# Substitutions at a nanobody interface with a Paenibacillus ferredoxin domain

The target is a (2Fe-2S) ferredoxin domain-containing protein from Paenibacillus pinisoli.

Target sequence: MMDSLEKHVFICDGICCVKKGDAHEVIAAFREELKATGMAAKIKVSEVRCMSRCADAGSMVVYPEGVWYQGVSTDDVREIVQQHFIEDRPVQERVAYSLSEEGKFVRSPLFPSDETIV

Starting nanobody, numbered sequentially: QVQLVESGGGLVQAGASLRLSCAASGSRVNIENNIMGWYRQAPGKQRELVAAIFDGVGTTNYADSVKGRFTISRDRAKNMVYLQMNSLKPEDTAVYYCNFQYFSSYRLYSSWGQGTQVTVSS

In silico complex, binder last:
Amino acid sequence: MMDSLEKHVFICDGICCVKKGDAHEVIAAFREELKATGMAAKIKVSEVRCMSRCADAGSMVVYPEGVWYQGVSTDDVREIVQQHFIEDRPVQERVAYSLSEEGKFVRSPLFPSDETIV
Amino acid sequence: QVQLVESGGGLVQAGASLRLSCAASGSRVNIENNIMGWYRQAPGKQRELVAAIFDGVGTTNYADSVKGRFTISRDRAKNMVYLQMNSLKPEDTAVYYCNFQYFSSYRLYSSWGQGTQVTVSS
């Protein structure tokens, strides 16, 4: 039931995310880990073709917090589920964009500038 | 909250080295998986990232203009971050700001220092 959802995760399965990363394997790993941790009723996973963030391939967005991950691989799945989905602390090393207190999207200083993106 | 105090700026000649320090303190300074960084702003220019370092495994990122010359490091036990600046050039002249970013719940918080002036003369 949607009443029990705490988060909605959108994972890119478009051509860029499949070719630059293992999007189908990542999605399967998230679904399995959510089942294994008992979080499947609280976390909805939707596959989406493209979110126009191919420079950040391996893209994953977490709603409602507005955290945009980049470069997500199967190796990251357990950490994201445990640290972010269960403990509510985003895995900052993989965050490409997040919302500031002022509600503006802020680029992570751990990744190259995004100045040319439209 | 996190309070940041920069030090180590000054006037140097081109080719010299400086080491900037930033002392972090406050109720959130020990929060895990934070990012500390150095930004700079020259007169009439926008503030730009110089270098950043992640708390966890120490992942770093550098602006292209400083790669190979600047090194960011941190001492987690002392809550200090450093910027070693070698082979300084006049275009490195700017006010250098320390920055501390962390998540509390899923919200990103950011704190800034007051800045320290670095001036590189020819």

All structures are predicted, and each effect reflects a computed assessment of the interface, not a measurement.

## The face against target P109 and L110

The first mutant of the starting design, our initial template, combines N34H and N61H. Binder N34 in CDR1 grazes target Q92, while N61 in CDR2 hydrogen bonds to the backbone of target P109 and lies against L110 and F111. The pair is expected to hurt and is dropped. No reliable binding mode emerges, and the blame cannot be divided between the histidines.

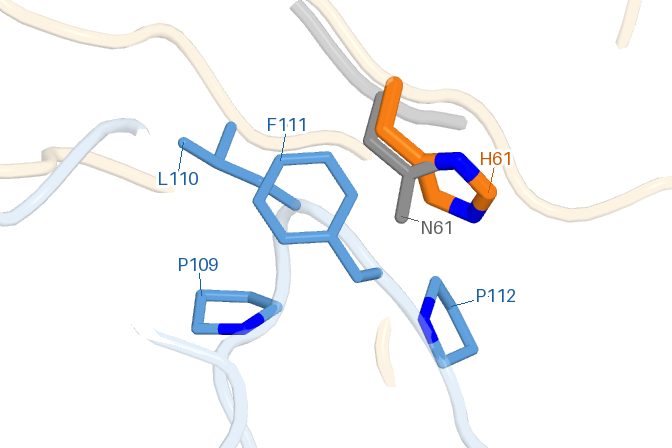
N61H near target P109, L110, F111 and P112, with the old side chain gray, the new one orange and target residues blue. These views use one predicted model apiece and draw its polar contacts as dashes; a bond that most other predictions lack is treated as absent in the text.

F54Y adds a hydroxyl to a CDR2 ring that rests on target E93 and L110. No real change is expected, so the template stands. Tyrosine keeps the same partners, suggesting that the ring supplies the contact.

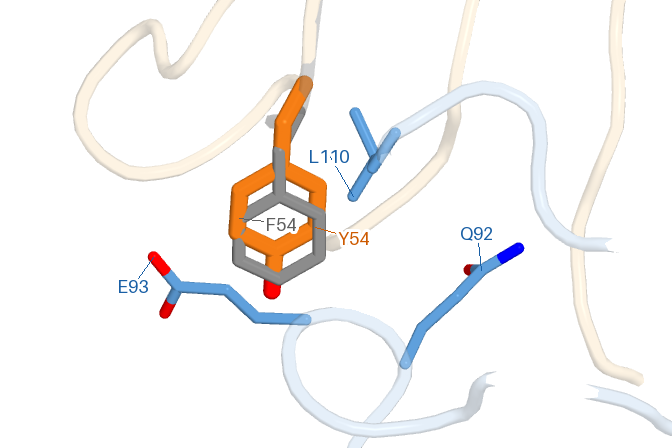
F54Y beside target Q92, E93 and L110.

## The loops around target P90, Q92 and E93

S105G removes a CDR3 side chain that only brushes target D88 and P90. It is expected to help, and this mutant becomes the template. Glycine stays equally peripheral, but binder L108 gains a backbone-to-backbone hydrogen bond with target E101. Glycine's conformational freedom may let the loop settle more closely.

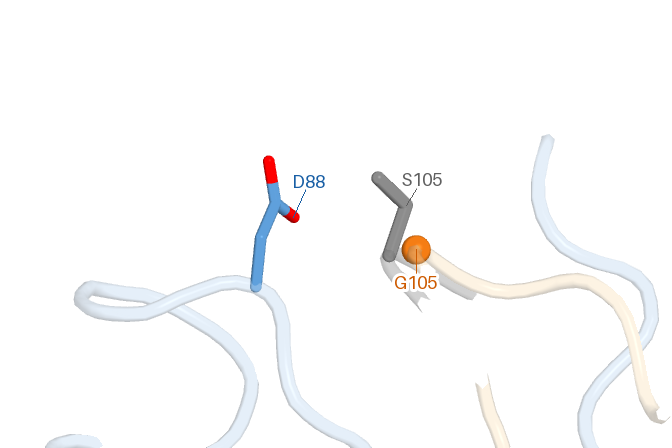
S105G near target D88.

Y102W enlarges a CDR3 ring at the fringe of target Q92. The expected effect is negligible, and it is not kept. Although binder R107 now meets target L99, the tryptophan remains marginal, apparently finding no extra surface to cover.

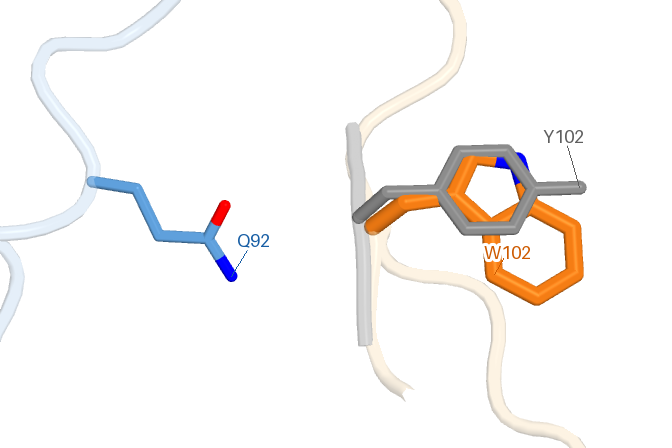
Y102W near target Q92.

In CDR2, G58S adds a side chain where glycine has no lasting target contact. This too is expected to be neutral and is set aside. Serine finds no partner, and the contact between binder R107 and target L99 recurs without evident benefit.

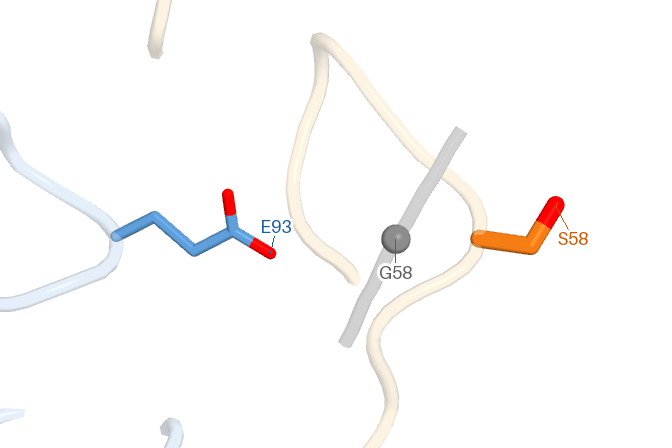
G58S near target E93.

The next mutant pairs E32W with F54Y. Binder E32 skims target R89, and F54 lies against target Q92, E93 and L110. Together they are expected to make little difference, leaving the template unchanged. Tryptophan makes no stable contact and tyrosine preserves the ring's partners, while binder R107 reaches target L99 and S100.

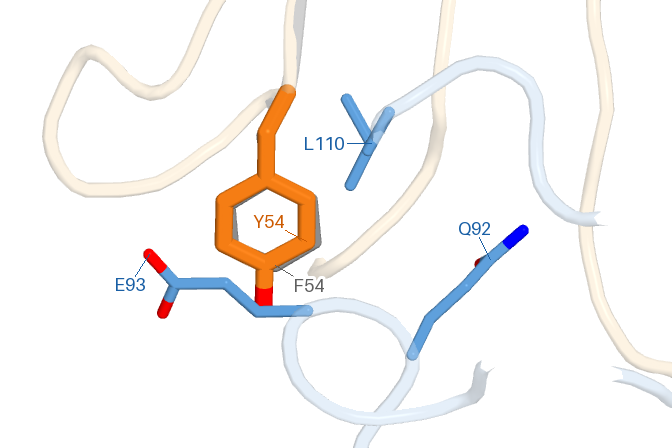
F54Y, made with E32W, beside target Q92, E93 and L110.

I35A shortens a CDR1 side chain nestled against target Q92, P109 and L110. It is expected to hurt severely and is rejected. The complex can no longer be placed with confidence, probably because alanine leaves a gap where isoleucine fits the nonpolar proline and leucine.

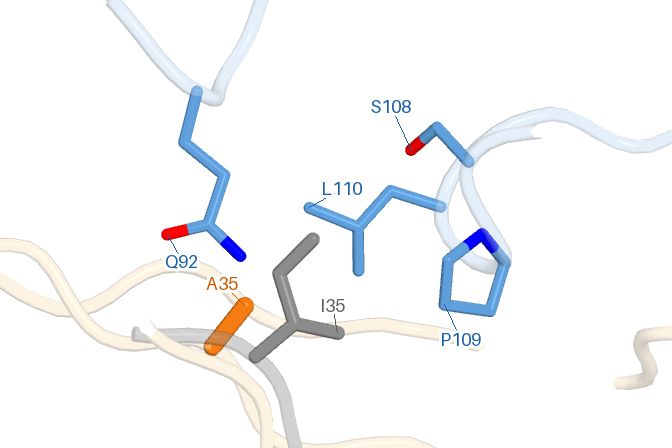
I35A among target Q92, S108, P109 and L110.

G58S returns alongside F103L. Binder G58 has no regular partner, whereas F103 in CDR3 spans target V67, P90, Q92, V95 and S98. The expectation is an essentially unchanged interface, and neither substitution is retained. Serine stays unengaged, and leucine holds only P90 and Q92. Binder L108 loses its backbone bond to target E101 but meets V106, and binder R107 meets target L99, so gains may offset losses.

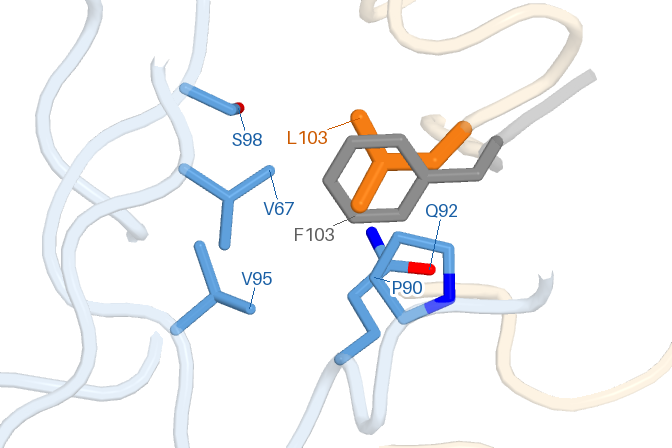
F103L, made with G58S, among target V67, P90, Q92, V95 and S98.

N33Y puts a ring where the binder's asparagine lightly touches target Q83, R89 and Q92. The mutant is expected to hurt and is discarded. Tyrosine lies more fully against Q83 and R89, and binder L108 gains target V106. These added contacts do not explain the loss, though this polar edge may suit a smaller residue.

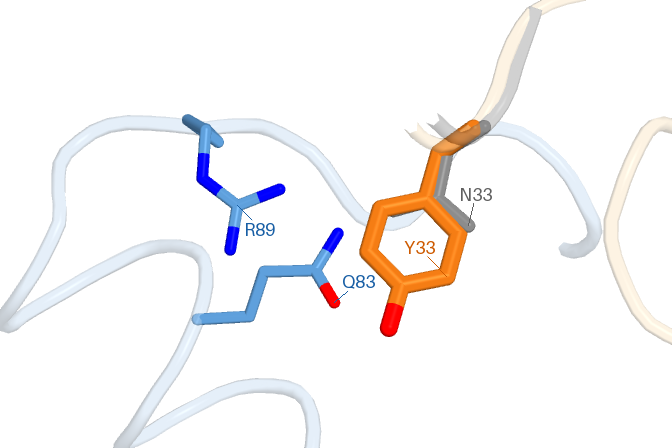
N33Y beside target Q83 and R89.

## CDR3 beside target E101

Y109H replaces a binder tyrosine that leans on target E101. It is expected neither to help nor to hurt, and the template holds. Histidine keeps the contact and adds a hydrogen bond to E101, while binder R107 meets target L99. An exposed hydrogen bond may gain little over one made with water.

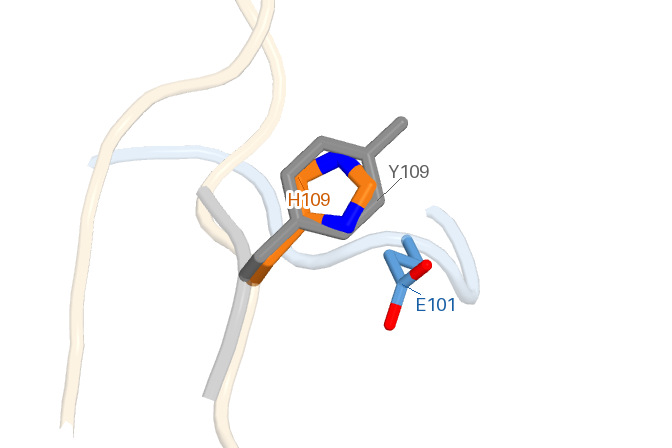
Y109H beside target E101.

S104R and Y109R bring positive charge to CDR3, replacing a serine with no consistent contact and the same tyrosine against target E101. The combination is expected to help and becomes the template. R109 lies along E101 and forms a salt bridge with it, while R104 only grazes that glutamate. Binder Y106 also gains hydrogen bonds to target K7 and D88 and settles against D88. Charge complementarity is a plausible cause, but neither arginine is tested alone.

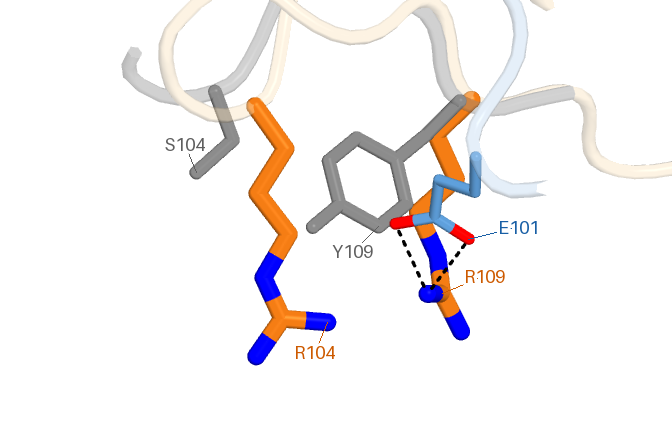
Y109R and S104R near target E101.

## CDR2 and the neighbouring contacts

G58D introduces an acid where the binder's glycine now just reaches target E93. This is expected to hurt, so it is not adopted. Aspartate holds no steady contact. Since serine is tolerated here, repulsion from E93 seems likelier than a strict need for glycine.

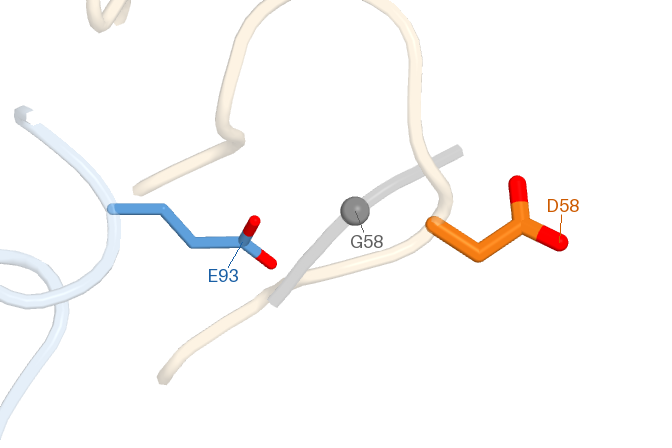
G58D near target E93.

I35Y and N61I are made together. Binder I35 sits against target Q92, P109 and L110, while N61 hydrogen bonds to the backbone of target P109 and F111 and contacts L110 and F111. The expected harm is large, and the mutant is abandoned. It has no dependable docking arrangement. Tyrosine may crowd the site and isoleucine cannot form the amide's bonds, but their effects are not separated.

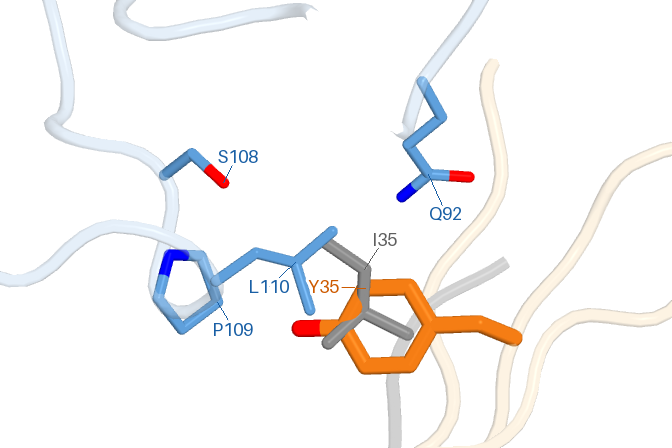
I35Y, made with N61I, among target Q92, S108, P109 and L110.

N61L alone replaces that asparagine, with its bonds to the target backbone at P109 and F111. It is expected to hurt badly and is also rejected. Again the binding mode is unresolved. Leucine is similar in size but has no polar side-chain atoms, which points to the amide's hydrogen bonds. The earlier histidine, though polar, may present the wrong geometry.

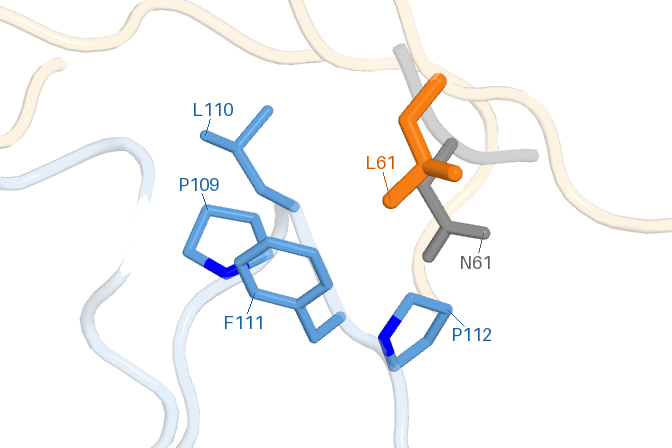
N61L beside target P109, L110, F111 and P112.

Another mutant joins G58D, at the glycine near target E93, with R109Y, which reverts the arginine paired with target E101. These substitutions are expected to hurt, and the template remains. Aspartate is unengaged, tyrosine touches E101 without a salt bridge, and binder R107 loses contact with target S100. Because G58D is unfavorable alone, the cost of the reversion is uncertain.

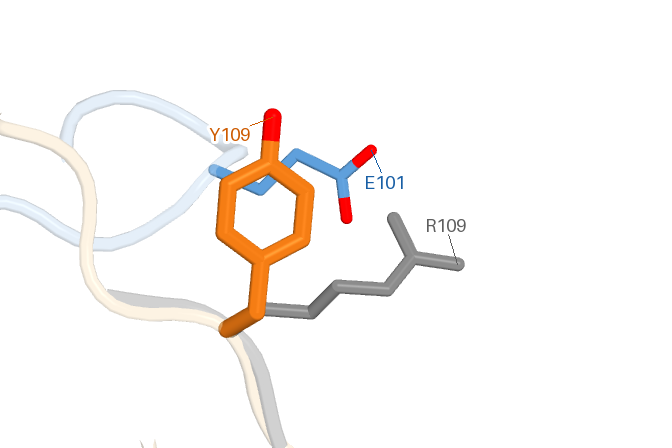
R109Y, made with G58D, beside target E101.

## The outskirts of CDR1

R28I removes a binder charge that has no persistent target contact. Little change is expected, and it is not carried forward. Isoleucine also stays clear of the target, and binder Y106 loses contact with target P90 at no apparent cost.

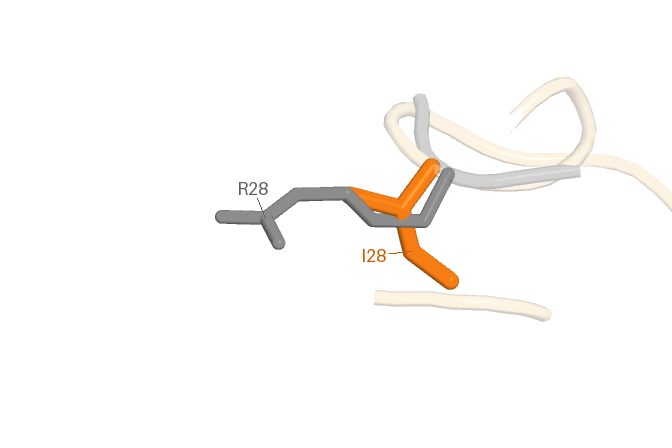
R28I, with no target residue close enough to draw.

M36L exchanges a binder methionine, also without a steady target partner, for leucine. The expected outcome is neutral, so methionine stays. Leucine makes no contact either, as fits a conservative swap outside the contact surface.

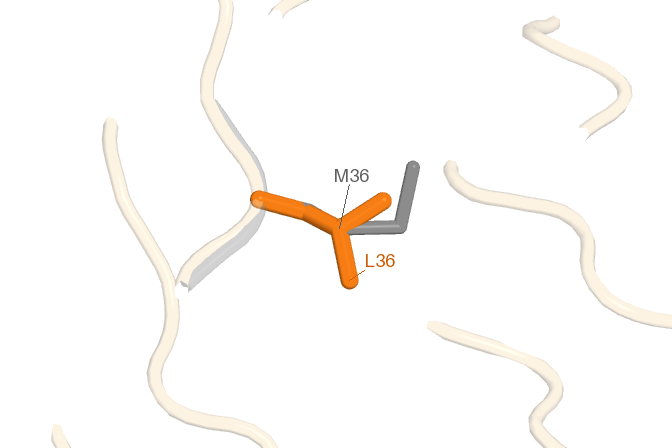
M36L, with no target residue within drawing range.

I31D places an acid at a hydrophobic binder position with no regular target contact. It is expected to help and becomes the template. Aspartate itself remains unengaged, but the backbone of binder N33 gains a hydrogen bond to target Q92. The effect is probably indirect, perhaps through the shape of CDR1.

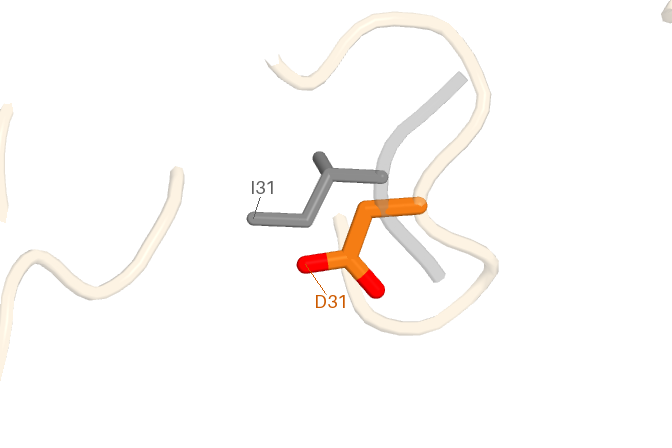
I31D, with no target residue near enough to show.

## The interface as a whole

The best design carries I31D, S104R, S105G and Y109R. It is predicted to be far better than the start, although its modelled interface is only moderately confident.

Final sequence: QVQLVESGGGLVQAGASLRLSCAASGSRVNDENNIMGWYRQAPGKQRELVAAIFDGVGTTNYADSVKGRFTISRDRAKNMVYLQMNSLKPEDTAVYYCNFQYFRGYRLRSSWGQGTQVTVSS

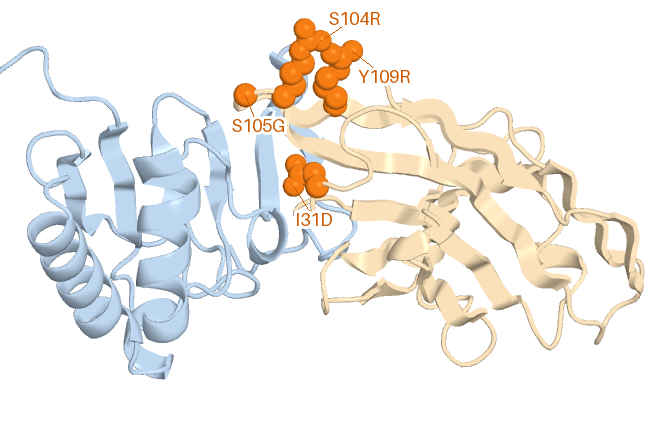
The final complex, with the target pale blue, the binder pale orange and side chains that differ from the start as orange spheres.

The predictions favor preserving the fit around target P109 and L110. Binder I35 supplies a medium-sized, branched hydrophobic side chain, and N61 an amide that bonds to the target backbone. Binder L49, A52 and Q101 also contact P109, and T59 hydrogen bonds to target E93, though none of these is varied. Either phenylalanine or tyrosine serves at binder position 54. Binder F103 covers the target patch from P90 to S98, where leucine also appears tolerable.

Along CDR3, the predictions favor glycine at 105 and the arginine pair at 104 and 109 near target E101. In that setting, binder L108 pairs its backbone with target L99 and E101, and Y106 hydrogen bonds to target K7 and D88. In CDR1, they favor aspartate at 31 and the original asparagine at 33, which bonds to the backbone of target P90 and Q92.

The models argue against shrinking binder I35, making N61 hydrophobic, placing tyrosine at 33 or setting an acid at 58 near target E93. Enlarging I35 is suspect, but is tested only in combination. Larger rings at the periphery bring no predicted benefit.